The target is 6-carboxy-5,6,7,8-tetrahydropterin synthase from Candidatus Cloacimonadota.

Target sequence: MYYLSVSDTFSAAHRLCGYEGACSNLHGHNWKVRVGLKTDTLDGIGMAMDFGIIKTILKGILDKFDHAYLNEVACLNGMNPTSENLAKFIYELMDKELVNQPAQIFEVEICESDRSSVVYRHA

Starting antibody Fv, with each chain numbered sequentially: VH: QVQLQQWGAGLLKPSETLSLTCAVYGGSLSFDLWSWIRQPPGKGLEWIGEIDQSGYANYNPSLKSRVTMSVDTSKNQFSLKVSSVTAADTAVYFCARLSVKRAAIDVWGKGTTVTVSS VL: QSVLTQPPSASGTPGQRVSISCSGSSSNFGSSIVWWYQQLPGTAPKLLIFFNKKRPSGVPDRFSGSKSGTSASLAISGLRSEDEADYYCAALDDDDGLVVFGTGTKVTVL

Predicted starting complex, target first:
């Protein structure tokens, strides 16, 4: 089994809204995102998958969030923009974009700060 | 495009209550946070607090015991009161908008000079 | 209350590059975005930079910003006499989301 990893960043603002509609104070973070792919196959030149393809897909996804207020980003459709929800959402978008690629997404890590991260893996 | 106009009494005696009002033109109070900032003569900027359209407010912890903000959505206005003023409250007071989309205070009123006599 | 520390002054001659630092702790500034103000004498502050490096419409590209960890920087290239002003960084505190201003830097054009 071969494991591939690509990272990128985005900067955005968000608020987290509770059950009674009360929202947290506004925060602006510089997020770091790492995607992990896996495959047990190599192509004719011994490559699992071109990193340029992975980088392009990830950048295209993160550009939707960059320099934005996440609570009003259309593709999130009113989702509470927690690190957990963002990690799962990015995972699902990567999975969709990789449908015709030899490697499959197996995890997304999102770091809100240097000291804390969330990893989403599909069970 | 959003513009802020502010007014209030500029000369106070010690122990009085400072009262300032800010009107919002070219936009509504919706979605953004509405702030007061002050600047003592020759000194830096001090954030006082912010309020949303529902009346939920956050205050600078050092001022919280003397500060109250309010919002009047029917007039598209928000207000600041600072109780028990002293000479240390002498400053230019600005109203401003914290834009949630920019994650920054991006529109400022012209300022109101407030002097607390000795 | 958190504080963002800036040098009290900076200077340059016309055409030079001046940089202004802004620093905080890992607990209040480690992951937050930064924005910057120019304040001309007797006026309200004007937003110069937001999202670390993005310029509002009408701000010339000789103003640039960056942030790395707990440190941010504003650079003024091609310094002009009209750039003589006070400059402030600001952020939302990483912990409580409250607004924090830098201590301010007076830029003098020699």
């Amino acid at each position: 089994m071969y494991y591939l990893s690509v990272s990128d960043t985005f900067s955005a603002a968000h608020r987290l809204c509770g059950y009674e509609g009360a929202c947290s104070n506004l925060h602006g973070h510089n997020w770091k995102v790492r995607v992990g792919l896996k495959t047990d196959t190599l192509d004719g030149i011994g490559m699992a998958m071109d990193f340029g393809i992975i980088k392009t897909i990830l950048k295209g996804i993160l550009d939707k969030f960059d320099h934005a207020y996440l609570n009003e980003v259309a593709c999130l459709n009113g989702m509470n923009p927690t690190s957990e929800n963002l990690a799962k959402f990015i995972y699902e978008l990567m999975d969709k974009e990789l449908v015709n690629q030899p490697a499959q997404i197996f995890e997304v890590e999102i770091c809100e700060s240097d000291r804390s991260s969330v990893v989403y893996r599909h069970a | 495009q959003v513009q802020l106009q502010q007014w209030g009494a500029g000369l106070l005696k010690p122990s009085e209550t400072l009262s300032l009002t800010c009107a919002v033109y070219g936009g509504s109070l919706s979605f953004d946070l509405w702030s007061w900032i002050r600047q003592p003569p020759g000194k830096g900027l001090e954030w006082i607090g912010e309020i949303d359209q529902s009346g939920y407010a956050n205050y600078n912890p050092s001022l919280k015991s003397r500060v109250t903000m309010s919002v009047d959505t029917s007039k598209n206005q928000f207000s600041l009161k600072v109780s028990s003023v002293t000479a240390a409250d002498t400053a230019v007071y600005f109203c401003a908008r914290l834009s949630v989309k920019r994650a920054a205070i991006d529109v400022w009123g012209k300022g109101t000079t407030v002097t607390v006599s000795s | 209350q958190s504080v963002l520390t800036q040098p009290p002054s900076a200077s340059g001659t016309p055409g030079q590059r001046v940089s202004i630092s802004c620093s905080g702790s890992s607990s209040n500034f480690g992951s937050s975005i930064v924005w910057w103000y120019q304040q001309l004498p007797g006026t309200a502050p004007k937003l110069l930079i937001f999202f670390n490096k993005k310029r509002p419409s009408g701000v010339p590209d000789r103003f640039s910003g960056s942030k790395s960890g707990t440190s941010a920087s504003l650079a003024i290239s091609g310094l002009r006499s009209e750039d003589e002003a006070d400059y402030y960084c600001a952020a939302l505190d990483d912990d409580d989301g409250l607004v924090v201003f830098g201590t301010g830097t007076k830029v003098t054009v020699l």

Every structure and effect on binding described here comes from computation, not experiment.

## Candidate 1: light G97T

Light G97, in CDR-L3, only grazes target N25, L26 and H27. With G97T installed, the antibody is predicted to be a poorer binder.

The threonine brushes target N25 alone. Light N28 and D96 gain hydrogen bonds to target R115 and H27, respectively, but light L92 loses its packing against target L26. A branched side chain may distort a loop that suits glycine. The starting antibody remains the working design.

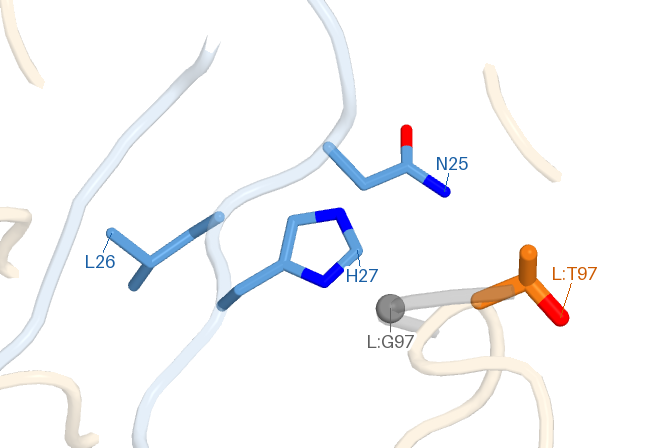
Light G97T near target N25, L26 and H27, with the old residue gray, the new one orange and target residues blue. The close-ups each come from a single predicted structure, whose polar contacts are dashed; some don't hold up in repeat predictions, and the text doesn't count them.

## Candidate 2: heavy K101Y + light F51S

Heavy K101, in CDR-H3, skims target H67, A68, Y69 and E72, while light F51, in CDR-L2, rests against target S11, A12 and H67. The predicted effect of this pair on binding is strongly unfavorable.

No reliable bound structure emerges, and both mutations are dropped. Serine may leave a gap where the aromatic ring sat, though the tyrosine could also be responsible.

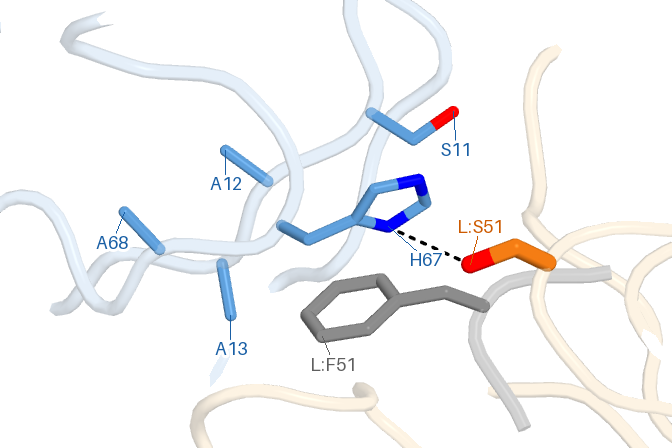
Light F51S beside target S11, A12, A13, H67 and A68.

## Candidate 3: heavy A103V + light D96S

Heavy A103, in CDR-H3, has marginal contact with target A13 and L26. Light D96, in CDR-L3, makes a backbone hydrogen bond with target N25. Once these mutations are made, the antibody is expected to bind far more loosely.

The complex is too uncertain to reveal new contacts. Crowding by valine or loss of the aspartate's charge could matter, and neither mutation is kept.

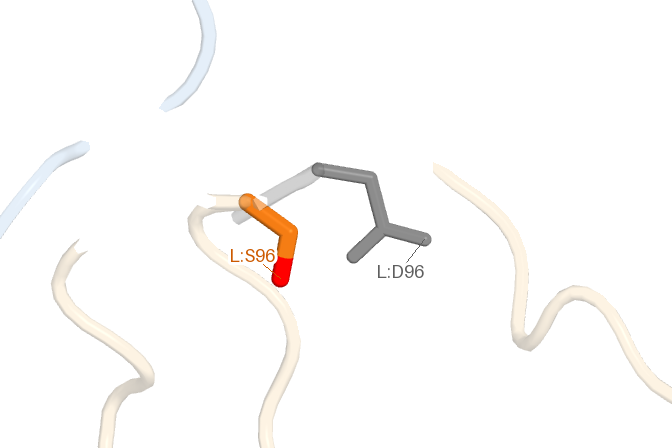
Light D96S, with no target residue close enough to draw.

## Candidate 4: heavy V100L + light I33Y

Heavy V100, in CDR-H3, nestles against target L26 and Y69. Light I33, in CDR-L1, lies over target G28 and H29, hydrogen-bonding backbone to backbone with G28. When both residues are enlarged, the predicted complex is much weaker.

The antibody cannot be placed with confidence, perhaps because one or both sites lack room for the extra bulk. The working design stays unchanged.

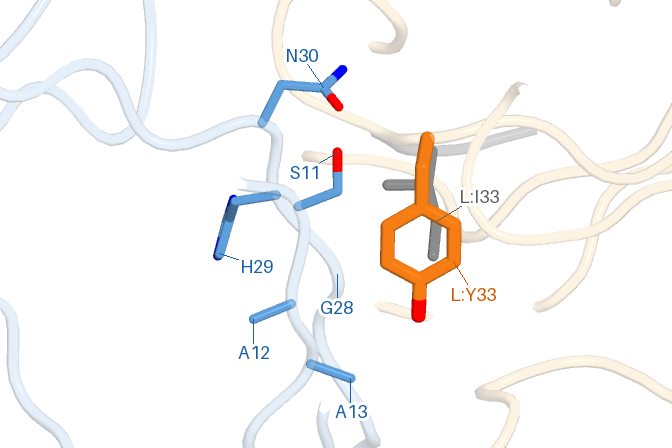
Light I33Y near target S11, A12, G28, H29 and N30.

## Candidate 5: heavy V100W + A103R

Both mutations fall in CDR-H3, where heavy V100 meets target L26 and Y69 and heavy A103 just reaches target A13 and L26. With the pair installed, the antibody is predicted to be a far inferior binder.

There is no dependable binding geometry, and the pair is discarded. Tryptophan and arginine plausibly demand more space than this loop has against the target.

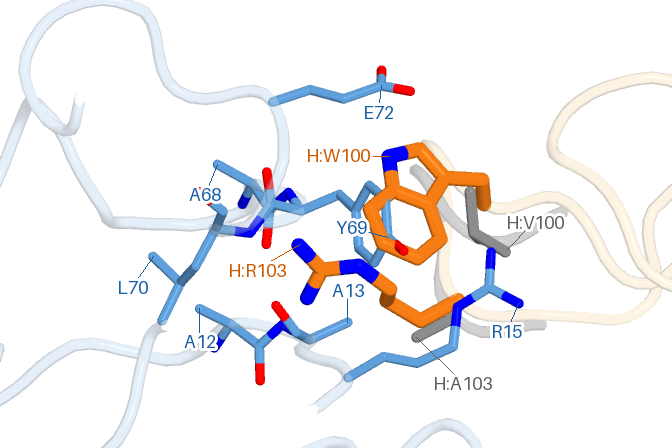
Heavy V100W + A103R laid onto the earlier design's pose, near target A13, R15, Y69 and E72.

## Candidate 6: heavy F31G + V100P

Heavy F31, in CDR-H1, makes glancing contact with target R15 and E72, while heavy V100 sits against target L26 and Y69. The computed effect on binding is favorable, and both mutations enter the working design.

The glycine has no persistent target contact, and the proline keeps valine's partners. Proline may steady CDR-H3 while preserving a compact hydrophobic surface, or removing a poorly engaged ring may help. Their contributions cannot be separated here.

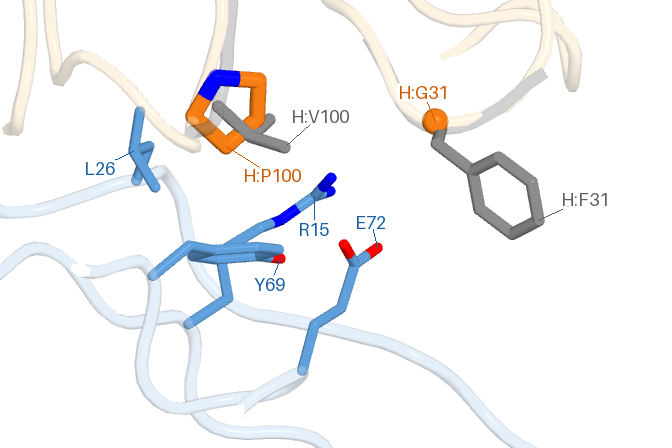
Heavy F31G + V100P with target R15, L26, Y69 and E72.

## Candidate 7: heavy P100V + K101Y

In the working design, heavy P100 contacts target L26 and Y69, and heavy K101 forms a salt bridge with target E72. Once valine returns and tyrosine is added, the antibody is expected to bind more loosely.

Valine keeps the same partners, while tyrosine leans on target Y69 and E72 and hydrogen-bonds to the latter. Heavy N58 and L98 gain packing, but light F51 loses target A68 and light D95 loses a backbone hydrogen bond with target H27. The gains may not repay giving up the salt bridge or proline's rigidity, so both mutations are set aside.

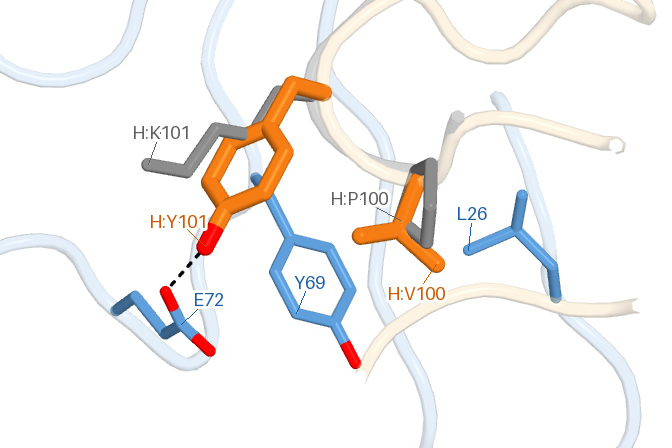
Heavy P100V + K101Y with target L26, Y69 and E72.

## Candidate 8: light I33L + F51T

Light I33 now touches target S11, G28 and H29, and light F51 covers target S11, A12, H67 and A68. When these mutations are introduced, the modelled complex is weaker.

Leucine adds contact with target N30. Threonine hydrogen-bonds to target H67 and keeps S11, but gives up A12 and A68. Light S31 gains a hydrogen bond with target H29, yet it and light S32 lose backbone bonds with target N30, and the heavy K101 salt bridge disappears. The altered shapes may shift CDR-L1 along the target strand. Neither mutation is retained.

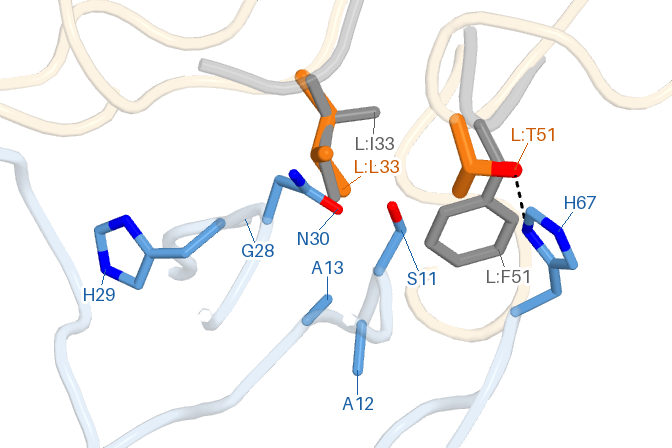
Light I33L + F51T with target S11, A12, G28, H29, N30 and H67.

## Candidate 9: light D93G

Light D93, in CDR-L3, only brushes target H27. With D93G installed, the antibody is predicted to be a roughly equivalent binder.

Glycine makes similarly faint contact, and heavy N58 and L98 pick up packing against target N25 and L26. The aspartate side chain seems to contribute little, but with no clear gain from removing it, it stays.

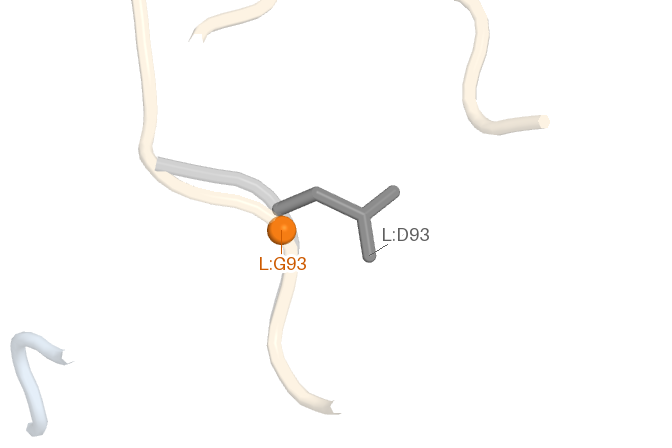
Light D93G, with no target residue near enough to show.

## Candidate 10: light F51L + K53A

In CDR-L2, light F51 spans target S11, A12, H67 and A68, while light K53 scarcely reaches target H67. The predicted effect on binding is strongly unfavorable.

No trustworthy arrangement of the complex appears, and the pair is dropped. Leucine may be a poor substitute for a flat ring. Every candidate replacing light F51 has fared worse, although each carried another mutation too.

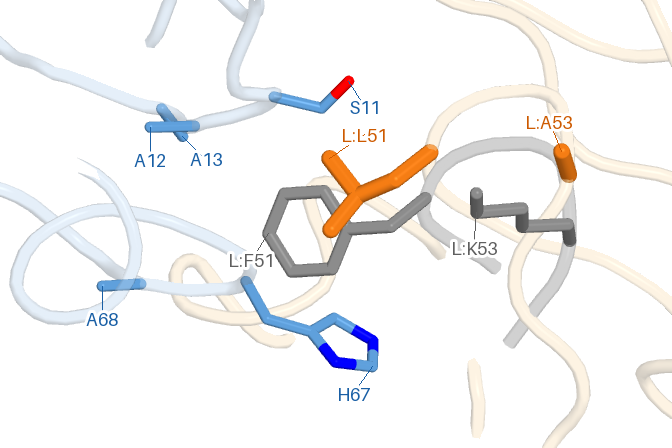
Light F51L + K53A with target S11, A12, A13, H67 and A68.

## Candidate 11: heavy N58K + light S32A

Heavy N58, in CDR-H2, hydrogen-bonds to target N25, and light S32, in CDR-L1, has a backbone hydrogen bond with target N30. Once both are replaced, the antibody is expected to hold the target more loosely.

Lysine trades the hydrogen bond for packing against target N25, and alanine preserves the backbone bond. Light D95 also loses its backbone bond with target H27, which may contribute, but the contacts offer no clear cause. The working design stands.

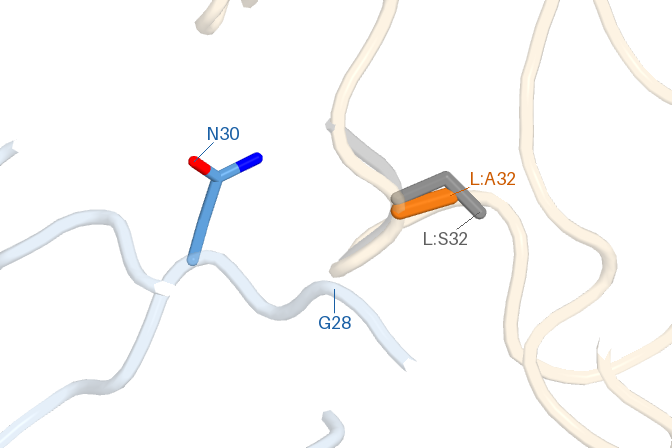
Light S32A beside target G28 and N30.

## Candidate 12: heavy N58P + light D94E

Heavy N58 again starts with its hydrogen bond to target N25, while light D94, in CDR-L3, grazes target H27. When this pair is introduced, the predicted complex is tighter, and both mutations are carried forward.

Proline rests against target N25, and the longer glutamate reaches target S113. Heavy Y56 now hydrogen-bonds to target N25, and heavy L98 settles against target L26. Proline may shape CDR-H2 so that a neighbor takes over the hydrogen bond, though glutamate's reach could matter as well.

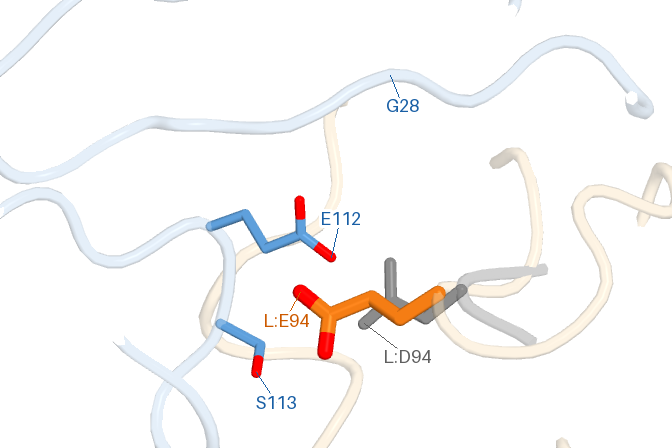
Light D94E near target G28, E112 and S113.

## Candidate 13: light I33V

Light I33 currently contacts target S11, A12, G28 and H29. With I33V installed, the antibody is predicted to be a better binder, and valine joins the working design.

Valine keeps the packing against target G28 and H29 and restores the backbone-to-backbone bond with G28. Light D95 gains a salt bridge with target R115, while light F51 loses target A68. Trimming one carbon probably lets the backbones pair more comfortably.

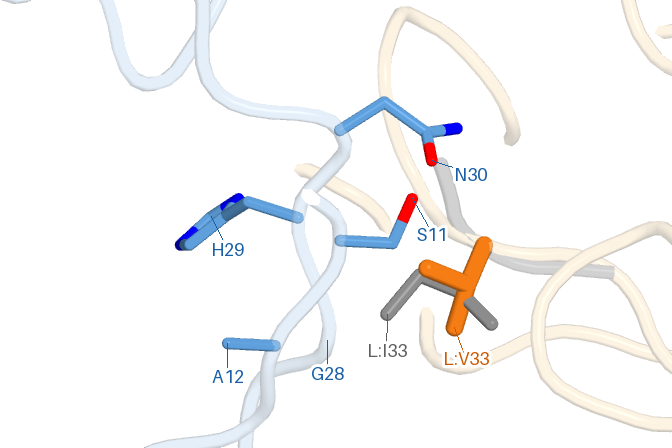
Light I33V with target S11, A12, G28, H29 and N30.

## Candidate 14: light S26E + E94S

Light S26, in CDR-L1, makes a backbone hydrogen bond with target R115. Light E94 now only skims target H27, H29, E112, S113 and R115. The computed effect on binding is about neutral, so the working design is unchanged.

The new glutamate lies against target R115 but close to the like-charged D114, and the serine faintly touches target H27 and H29. Light S31 swaps a hydrogen bond with target N30 for one with H29, and light D95 loses its salt bridge. The gains and losses may roughly cancel.

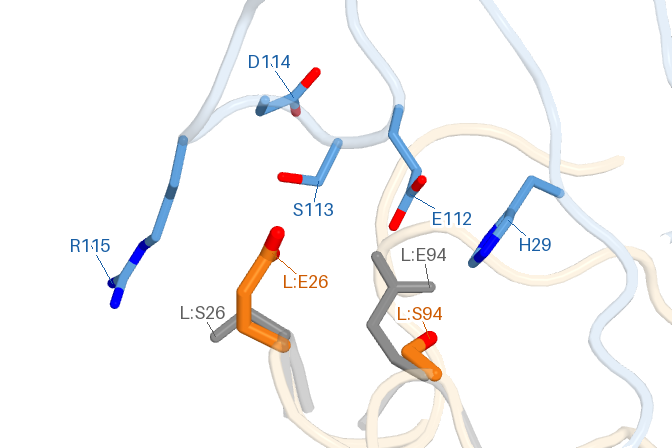
Light S26E + E94S with target H29, E112, S113, D114 and R115.

## What this target wants

The best design is candidate 13, which carries heavy F31G + N58P + V100P and light I33V + D94E. It is predicted to bind far better than the start, with a confidently modelled interface.

Final sequence: VH: QVQLQQWGAGLLKPSETLSLTCAVYGGSLSGDLWSWIRQPPGKGLEWIGEIDQSGYAPYNPSLKSRVTMSVDTSKNQFSLKVSSVTAADTAVYFCARLSPKRAAIDVWGKGTTVTVSS VL: QSVLTQPPSASGTPGQRVSISCSGSSSNFGSSVVWWYQQLPGTAPKLLIFFNKKRPSGVPDRFSGSKSGTSASLAISGLRSEDEADYYCAALDEDDGLVVFGTGTKVTVL

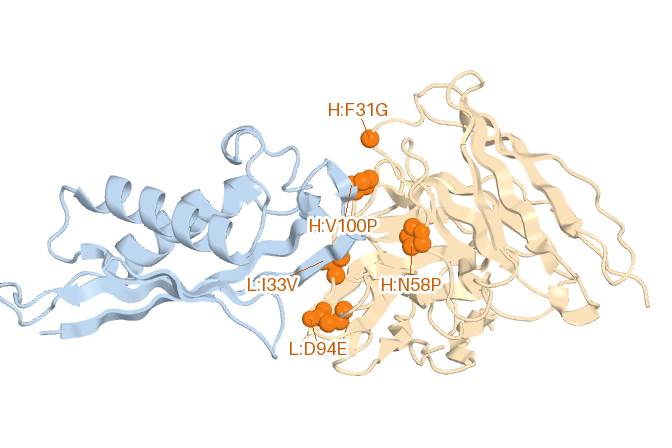
The whole final complex, with the target pale blue, the binder pale orange and side chains that differ from the start as orange spheres.

The predictions favor an interface centered on target N25 through N30. Light S31, S32 and V33 make backbone hydrogen bonds with target N30 and G28, while light D95, D96 and G97 do so with target H27 and N25. Compact residues suit this close approach: single mutations support valine over isoleucine at light 33 and glycine over threonine at light 97.

Target L26 calls for hydrophobic neighbors, supplied by heavy L33, L98 and P100 and light L92. The predictions also favor an aromatic ring at light 51 and prolines at heavy 58 and 100, although that evidence comes from paired mutations. Complementary charges complete the interface, with heavy K101, heavy D52 and light D95 meeting target E72, R15 and R115, respectively.

The changes to avoid appear to be extra bulk at light 33 and 97 or heavy 100 and 103, loss of the light F51 ring, and loss of the positive charge at heavy 101.